# Mutating a nanobody against the pilus assembly protein PilZ

The surface covered by this nanobody, on a Bacillaceae PilZ protein, combined exposed β-strands, both charged and hydrophobic, with a helix near the C-terminus. The starting binder met it mainly through CDR1 and CDR3.

Target sequence: MIKAGMELTLELDRENKRESFKAKIADYAENKIYITYPVGNESNQVIFLLKEEELFANFIDKDSGDAYLFRTKVLGQMKNKIPLLILFFPSEDRLMKIQRREFVRVKTALDASLKISGTYFPTVTKDISAGGCSIINRHTQIKKGELGEVLLVLPFSSKDYLYLTLPCRVVRNFEKSKMHLISLQFLNLSSQEQQQLTRFTFEKQLEYRKRGLGEIN

Starting nanobody: QVQLVESGGGLVQPGGSLRLSCAASGIILSIDVAGWYRQAPGKQRELVARSTKGGTTNYADSVKGRFTISRDNDKSTVYLQMNSLKPEDTAVYYCNIVLYFISIGFPYDSWGQGTQVTVSS

Backbone model:
Amino acid sequence: MIKAGMELTLELDRENKRESFKAKIADYAENKIYITYPVGNESNQVIFLLKEEELFANFIDKDSGDAYLFRTKVLGQMKNKIPLLILFFPSEDRLMKIQRREFVRVKTALDASLKISGTYFPTVTKDISAGGCSIINRHTQIKKGELGEVLLVLPFSSKDYLYLTLPCRVVRNFEKSKMHLISLQFLNLSSQEQQQLTRFTFEKQLEYRKRGLGEIN
Amino acid sequence: QVQLVESGGGLVQPGGSLRLSCAASGIILSIDVAGWYRQAPGKQRELVARSTKGGTTNYADSVKGRFTISRDNDKSTVYLQMNSLKPEDTAVYYCNIVLYFISIGFPYDSWGQGTQVTVSS
Repeated sequence: MIKAGMELTLELDRENKRESFKAKIADYAENKIYITYPVGNESNQVIFLLKEEELFANFIDKDSGDAYLFRTKVLGQMKNKIPLLILFFPSEDRLMKIQRREFVRVKTALDASLKISGTYFPTVTKDISAGGCSIINRHTQIKKGELGEVLLVLPFSSKDYLYLTLPCRVVRNFEKSKMHLISLQFLNLSSQEQQQLTRFTFEKQLEYRKRGLGEIN
Repeated sequence: QVQLVESGGGLVQPGGSLRLSCAASGIILSIDVAGWYRQAPGKQRELVARSTKGGTTNYADSVKGRFTISRDNDKSTVYLQMNSLKPEDTAVYYCNIVLYFISIGFPYDSWGQGTQVTVSS
């Protein structure tokens, strides 16, 4: 499960802000893992962690593709060939397995604009995920396989709007519930874009639970 | 692992007050969403009150003006102040918290075992 050279992602709160960092696993022993000093995902700066600081960590098992999440703490540091941090590694039965499914898809109406061959088609989404969306199609000339860009307006709960312009492909054109729809697949997303879409869709899923439905689709 | 322990339930007369508490252990991240749900006999579980990390609060129409959700982030504790209680408020009350892990883009939620609130004369 754990192997030297694997990436470990760390997550904690600092100054009222949720942050994540990346490190490499250099070595492991019973109840301990030895990692490179973590770096910020956006800043690429080394992050200093204090002894006994508690945080969450996750890794992806390459064989299964499953993610594993666990609580840990900084046990100390050492210098081998490079500076390393020592983290507590719990027994395997304390790992929380995160089943990595295809992206969560939520039904929400977002302002959107599809650009294909220099032409803009203002529209509204029917649903969205981190991998794609469905939009209302007012034009029967848009064909499966066409490449374009979709502009999405993402209202976060903090009054902030995020505008994303995403390369996309038309993957199907269909009718559902007397509505003409186009399914779009997002292409070549940056890590930041994928993270922003994932955060947005999960925030909408939580809002959806407010209505007592507790489900998606 | 995160564990939630509710307390403060019990038997109270109509018009009375109760304060429910939900102590979260194993939480080393700030709670992104805290909520109280209730389930009366023969009914579906329903949202009573919700508080987001950004300060937005939401209440079921049936409890607006009578119930107040609050949280103490330093103690990882969520509260529900219930005033002007009615027999219709009789239910098992459940605490719910949600942590949003940005590194994996997946919400993790946890539920308490529930505390009984009974309002009767």

Residues are numbered sequentially along each chain rather than by an antibody scheme, and all mutations are in the binder. Every structure and effect below was computed, and none was confirmed by experiment. Each design was made from, and compared with, the current lead, initially the starting nanobody.

## 1. L29F and F101I

The L29F/F101I variant was predicted to bind better and became the current lead. In CDR1, F29 kept the leucine's contacts with target L12, R18 and F56 and also reached E11 and D13. In CDR3, I101 stayed against target F56 and L69 but gave up E11. The new ring may have covered the strands more fully, although the pose shifted and neither mutation was tested alone.

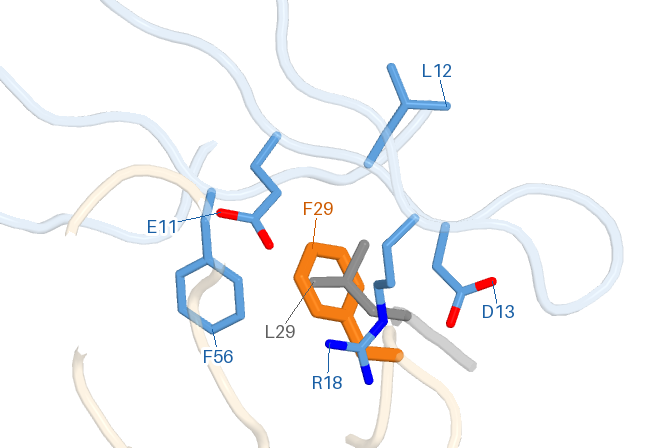
L29F beside target E11, L12, D13, R18 and F56, with the old side chain gray, the new one orange and target residues blue. Here and below, any dashes link polar atoms that lie close in one sampled model; the text goes by what most predictions agree on, which may be fewer bonds.

## 2. V98I and P107E

Predicted binding under V98I and P107E was severely impaired, and the complex could not be modelled reliably. In CDR3, V98 had made no consistent target contact, while P107 had rested on target V104. Removing proline may have loosened the loop, but the two effects were not separated.

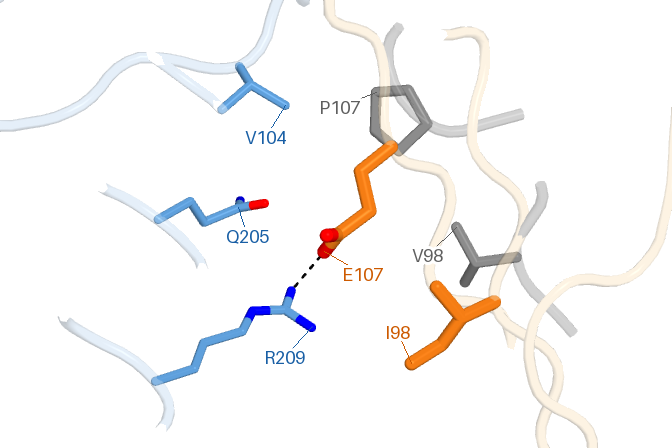
P107E and V98I with target V104, Q205 and R209.

## 3. S103A and I104T

In silico, the affinity of the S103A/I104T variant fell far below the current lead's, leaving its placement uncertain. Binder S103 had hydrogen-bonded to target E11 and N58, and I104 had lain against target N58, A67 and L69. Alanine lacks the hydroxyl and threonine offers less nonpolar surface, so either could have weakened this part of CDR3.

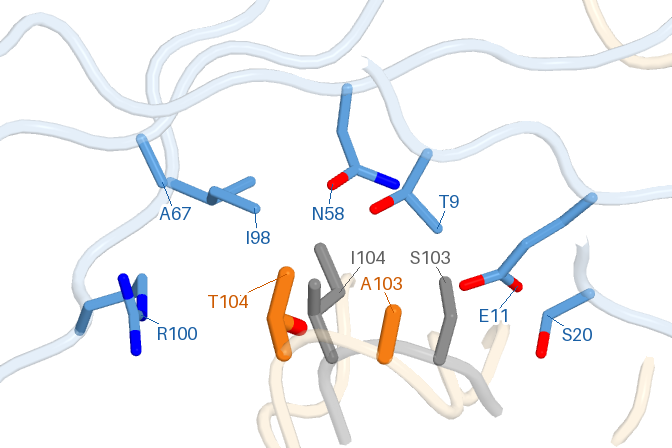
S103A and I104T near target E11, N58, A67 and I98.

## 4. F29W and S30E

Introduced together, F29W and S30E were a large predicted setback, with no dependable binding mode. Binder S30 had hydrogen-bonded to target D13 and, through its backbone, also to R18. Glutamate would bring a negative charge beside D13, and tryptophan may have crowded the site that F29 occupied.

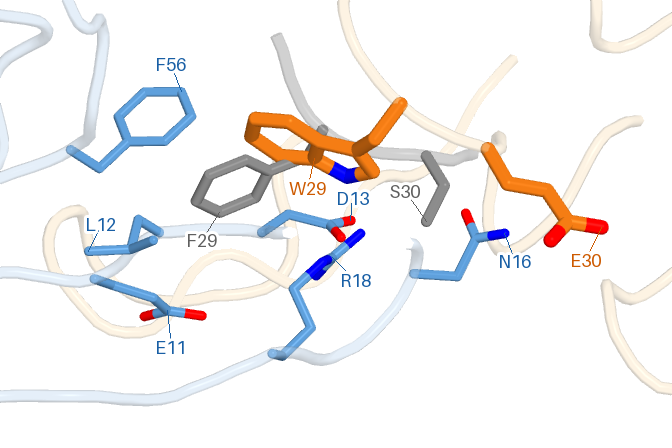
F29W and S30E laid onto the earlier pose, with target E11, D13, R18 and F56.

## 5. I101Q and I102T

Binding was evaluated for I101Q and I102T, which hurt it greatly in the prediction and left the pose unresolved. Binder I101 had covered target F56 and L69, while I102 had touched target E11, R18, E19 and F202, with backbone hydrogen bonds to E11 and T198. More polar side chains probably suited these partly hydrophobic sites poorly.

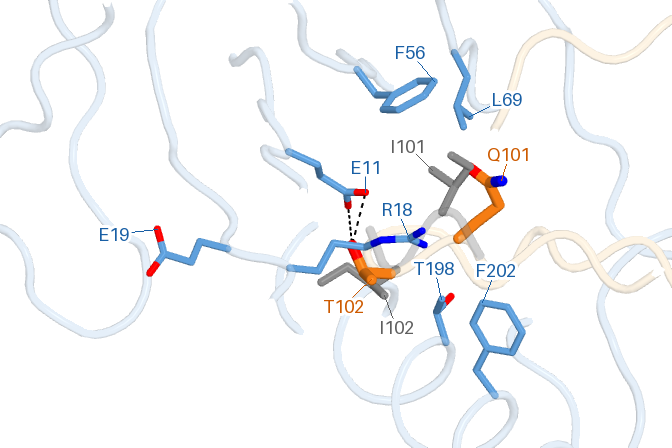
I101Q and I102T among target E11, R18, F56, L69 and F202.

## 6. D109E

The D109E variant was predicted to bind far worse and had no trustworthy pose. This CDR3 aspartate had no persistent target partner, and glutamate keeps its charge, so the contacts did not explain the loss.

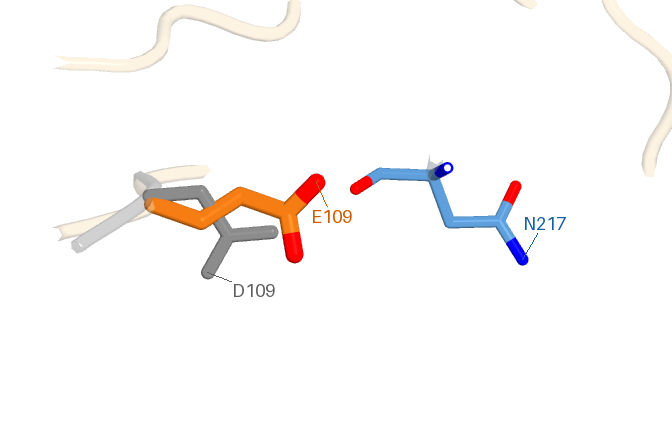
D109E laid onto the earlier pose, with target N217.

## 7. P107E

Modelled binding under P107E alone was sharply impaired, and the binder could not be placed with confidence. This mutation was therefore sufficient for a loss like that in design 2. In this background, the proline's rigidity or its contact with target V104 may have steadied CDR3.

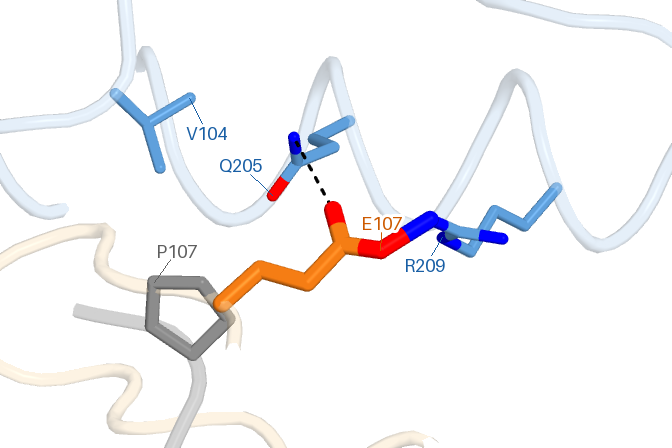
P107E with target V104, Q205 and R209.

## 8. F29H and G105Y

In silico, the F29H/G105Y variant's affinity declined relative to the current lead. Binder H29 gained a hydrogen bond to the target E11 backbone but lost L12. In CDR3, Y105 touched target F103, R105 and D111, but glycine's backbone hydrogen bonds to target V104 and T198 disappeared. The pose shifted, and binder Y100 lost target F202 and Q205. The new contacts apparently did not make up for those displaced.

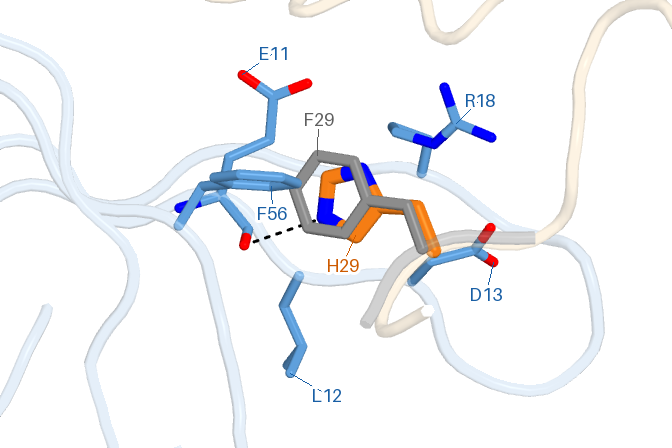
F29H near target E11, L12, R18 and F56, with the old binder laid onto the new pose.

## 9. S103R

Introduced into this binder, S103R was a major computed setback and gave no credible arrangement of the complex. Arginine might seem a natural partner for target E11, but it was probably too long to reproduce serine's close hydrogen bonds to target E11 and N58. Together with design 3, this suggested a need for a small hydroxyl side chain.

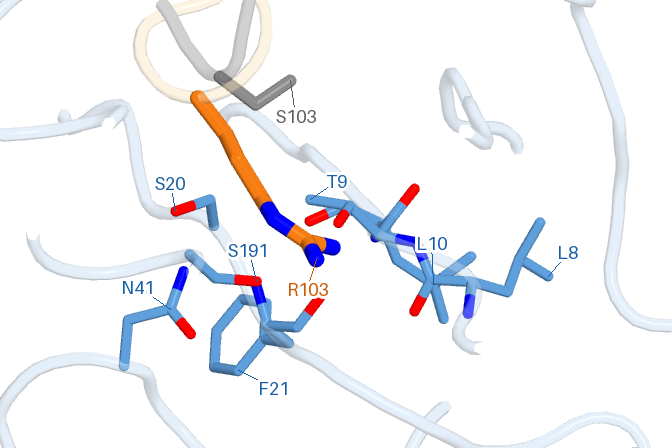
S103R laid onto the earlier pose, near target T9, L10, S20 and F21.

## 10. I28E and I104H

Binding was evaluated for I28E and I104H, which strongly hurt predicted affinity and left the binding mode in doubt. In CDR1, I28 had nestled against target E54, L55, F56 and R71. Glutamate would put a charge on this partly nonpolar patch, next to E54, while histidine may have fitted poorly against target A67 and L69.

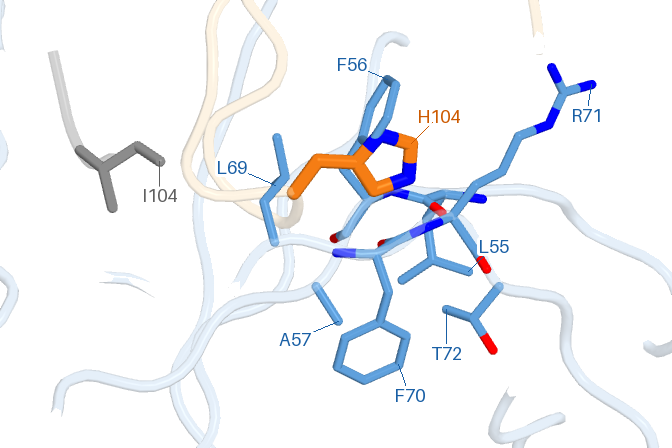
I104H laid onto the earlier pose, near target F56, L69 and R71.

## 11. F29L and G105N

The F29L/G105N variant was predicted to bind about as well as the current lead, which was retained. Binder L29 returned to touching only target L12, R18 and F56, and N105 made no lasting target contact as the pose shifted. Neither the phenylalanine nor the glycine's backbone bonds therefore appeared indispensable, which cautioned against crediting design 1 to L29F alone.

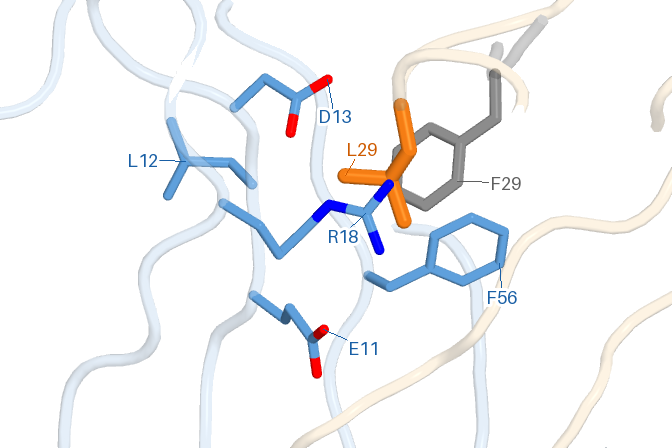
F29L with target E11, L12, D13, R18 and F56.

## 12. Y108I

Predicted binding under Y108I was improved, and this design became the current lead. The CDR3 tyrosine had touched target F56 and M96, whereas isoleucine touched F56 and L69. A compact aliphatic side chain apparently suited the hydrophobic patch shared with binder I101, even though binder Y100 lost its hydrogen bond to target Q205. Binder R50 also moved away from the like-charged target R209, which may have helped.

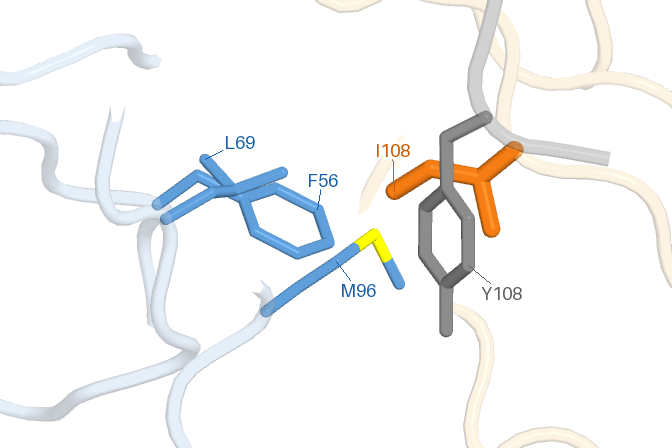
Y108I with target F56, L69 and M96.

## 13. I28T

In silico, the I28T variant's affinity dropped steeply, and no reliable pose emerged. Threonine keeps isoleucine's branching but is shorter and polar. Like the glutamate in design 10, it probably covered target L55 and F56 poorly, and here the loss could be assigned to position 28 alone.

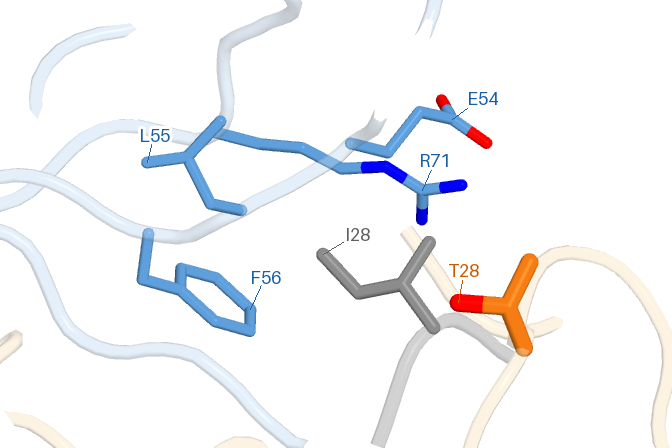
I28T laid onto the earlier pose, with target E54, L55, F56 and R71.

## 14. F29Y and F106V

Introduced together, F29Y and F106V were a setback for predicted binding. Binder Y29 kept all the phenylalanine's contacts and added hydrogen bonds to the backbone of target E11 and F56. In CDR3, V106 kept target I98 but exchanged M96 for F103. The cost of burying a hydroxyl, or the smaller side chain at 106, may have outweighed the added bonds.

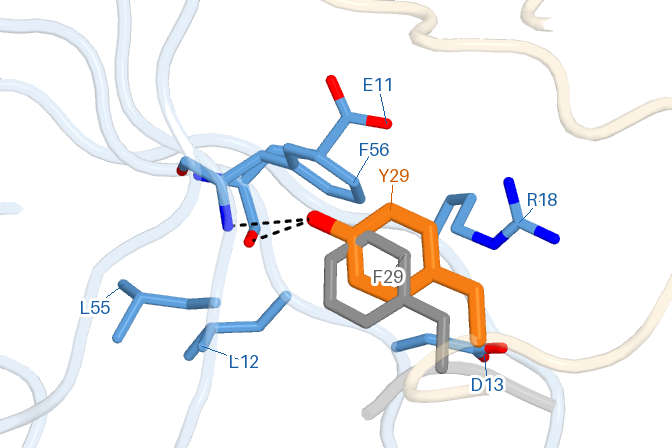
F29Y with target E11, L12, D13, R18, L55 and F56.

## 15. S30Y and I101Y

Binding was evaluated for S30Y and I101Y, which were predicted to hurt it badly and produced no convincing pose. Tyrosine at 30 replaced the small hydrogen-bonding partner of target D13 with a bulky ring. Position 101 had accommodated phenylalanine against target F56 and L69 at the start, so any difficulty there probably involved more than the ring itself.

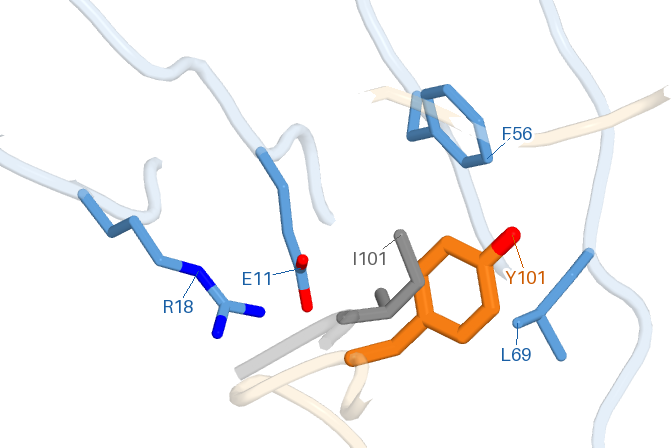
I101Y with target E11, R18, F56 and L69.

## 16. T56S and P107E

The T56S/P107E variant was predicted to bind better and became the current lead. Neither position had held a consistent target contact in the preceding lead. In CDR2, S56 now touched target K210, as did binder T52, while E107 lay against target V104 and formed a salt bridge with R209. Acid suits this basic end of the helix, yet P107E had been strongly unfavorable in designs 2 and 7. Its effect probably depended on Y108I, T56S or both.

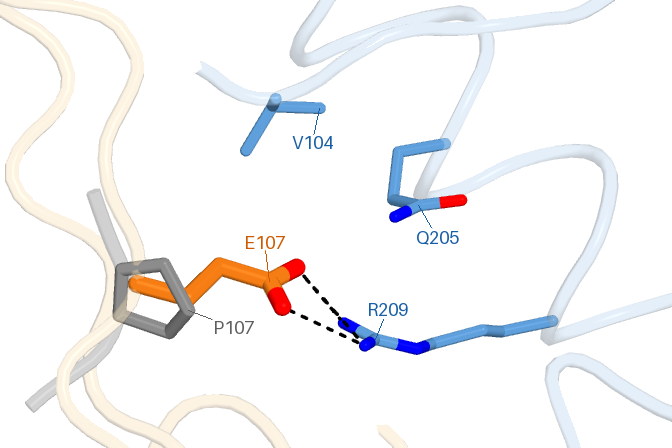
P107E beside target V104, Q205 and R209.

## The resulting complex

Design 16 was the best overall. It carried L29F, T56S, F101I, P107E and Y108I, had a confidently modelled interface, and was predicted to bind far better than the starting nanobody.

Final sequence: QVQLVESGGGLVQPGGSLRLSCAASGIIFSIDVAGWYRQAPGKQRELVARSTKGGSTNYADSVKGRFTISRDNDKSTVYLQMNSLKPEDTAVYYCNIVLYIISIGFEIDSWGQGTQVTVSS

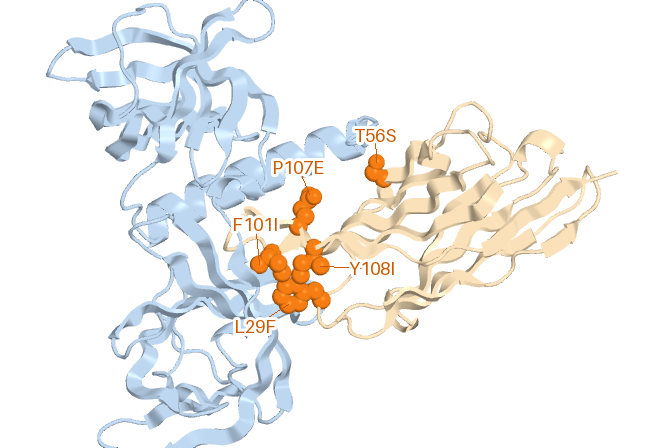
The whole final complex, with the target pale blue, the binder pale orange and side chains that differ from the start as orange spheres.

## What the predictions favor

The predictions favor hydrophobic cover over target F56 and L69 and their neighbors, supplied by isoleucines at binder positions 28, 101, 104 and 108 and by phenylalanine or leucine at 29. They also favor serines at binder 30 and 103, hydrogen-bonded to target D13 and to target E11 and N58, respectively. In the final model, binder Y100 and I102 met target F202, and F106 covered target M96 and I98. Glutamate at binder 107 can pair with target R209, but was favored only alongside S56 and I108.

The clearest changes to avoid are I28T, S103R and the unexplained D109E, each strongly unfavorable alone. Paired mutations argue more tentatively against polar replacements at 101, 102 and 104, larger side chains at 30, and histidine, tyrosine or tryptophan at 29, even where these add a hydrogen bond.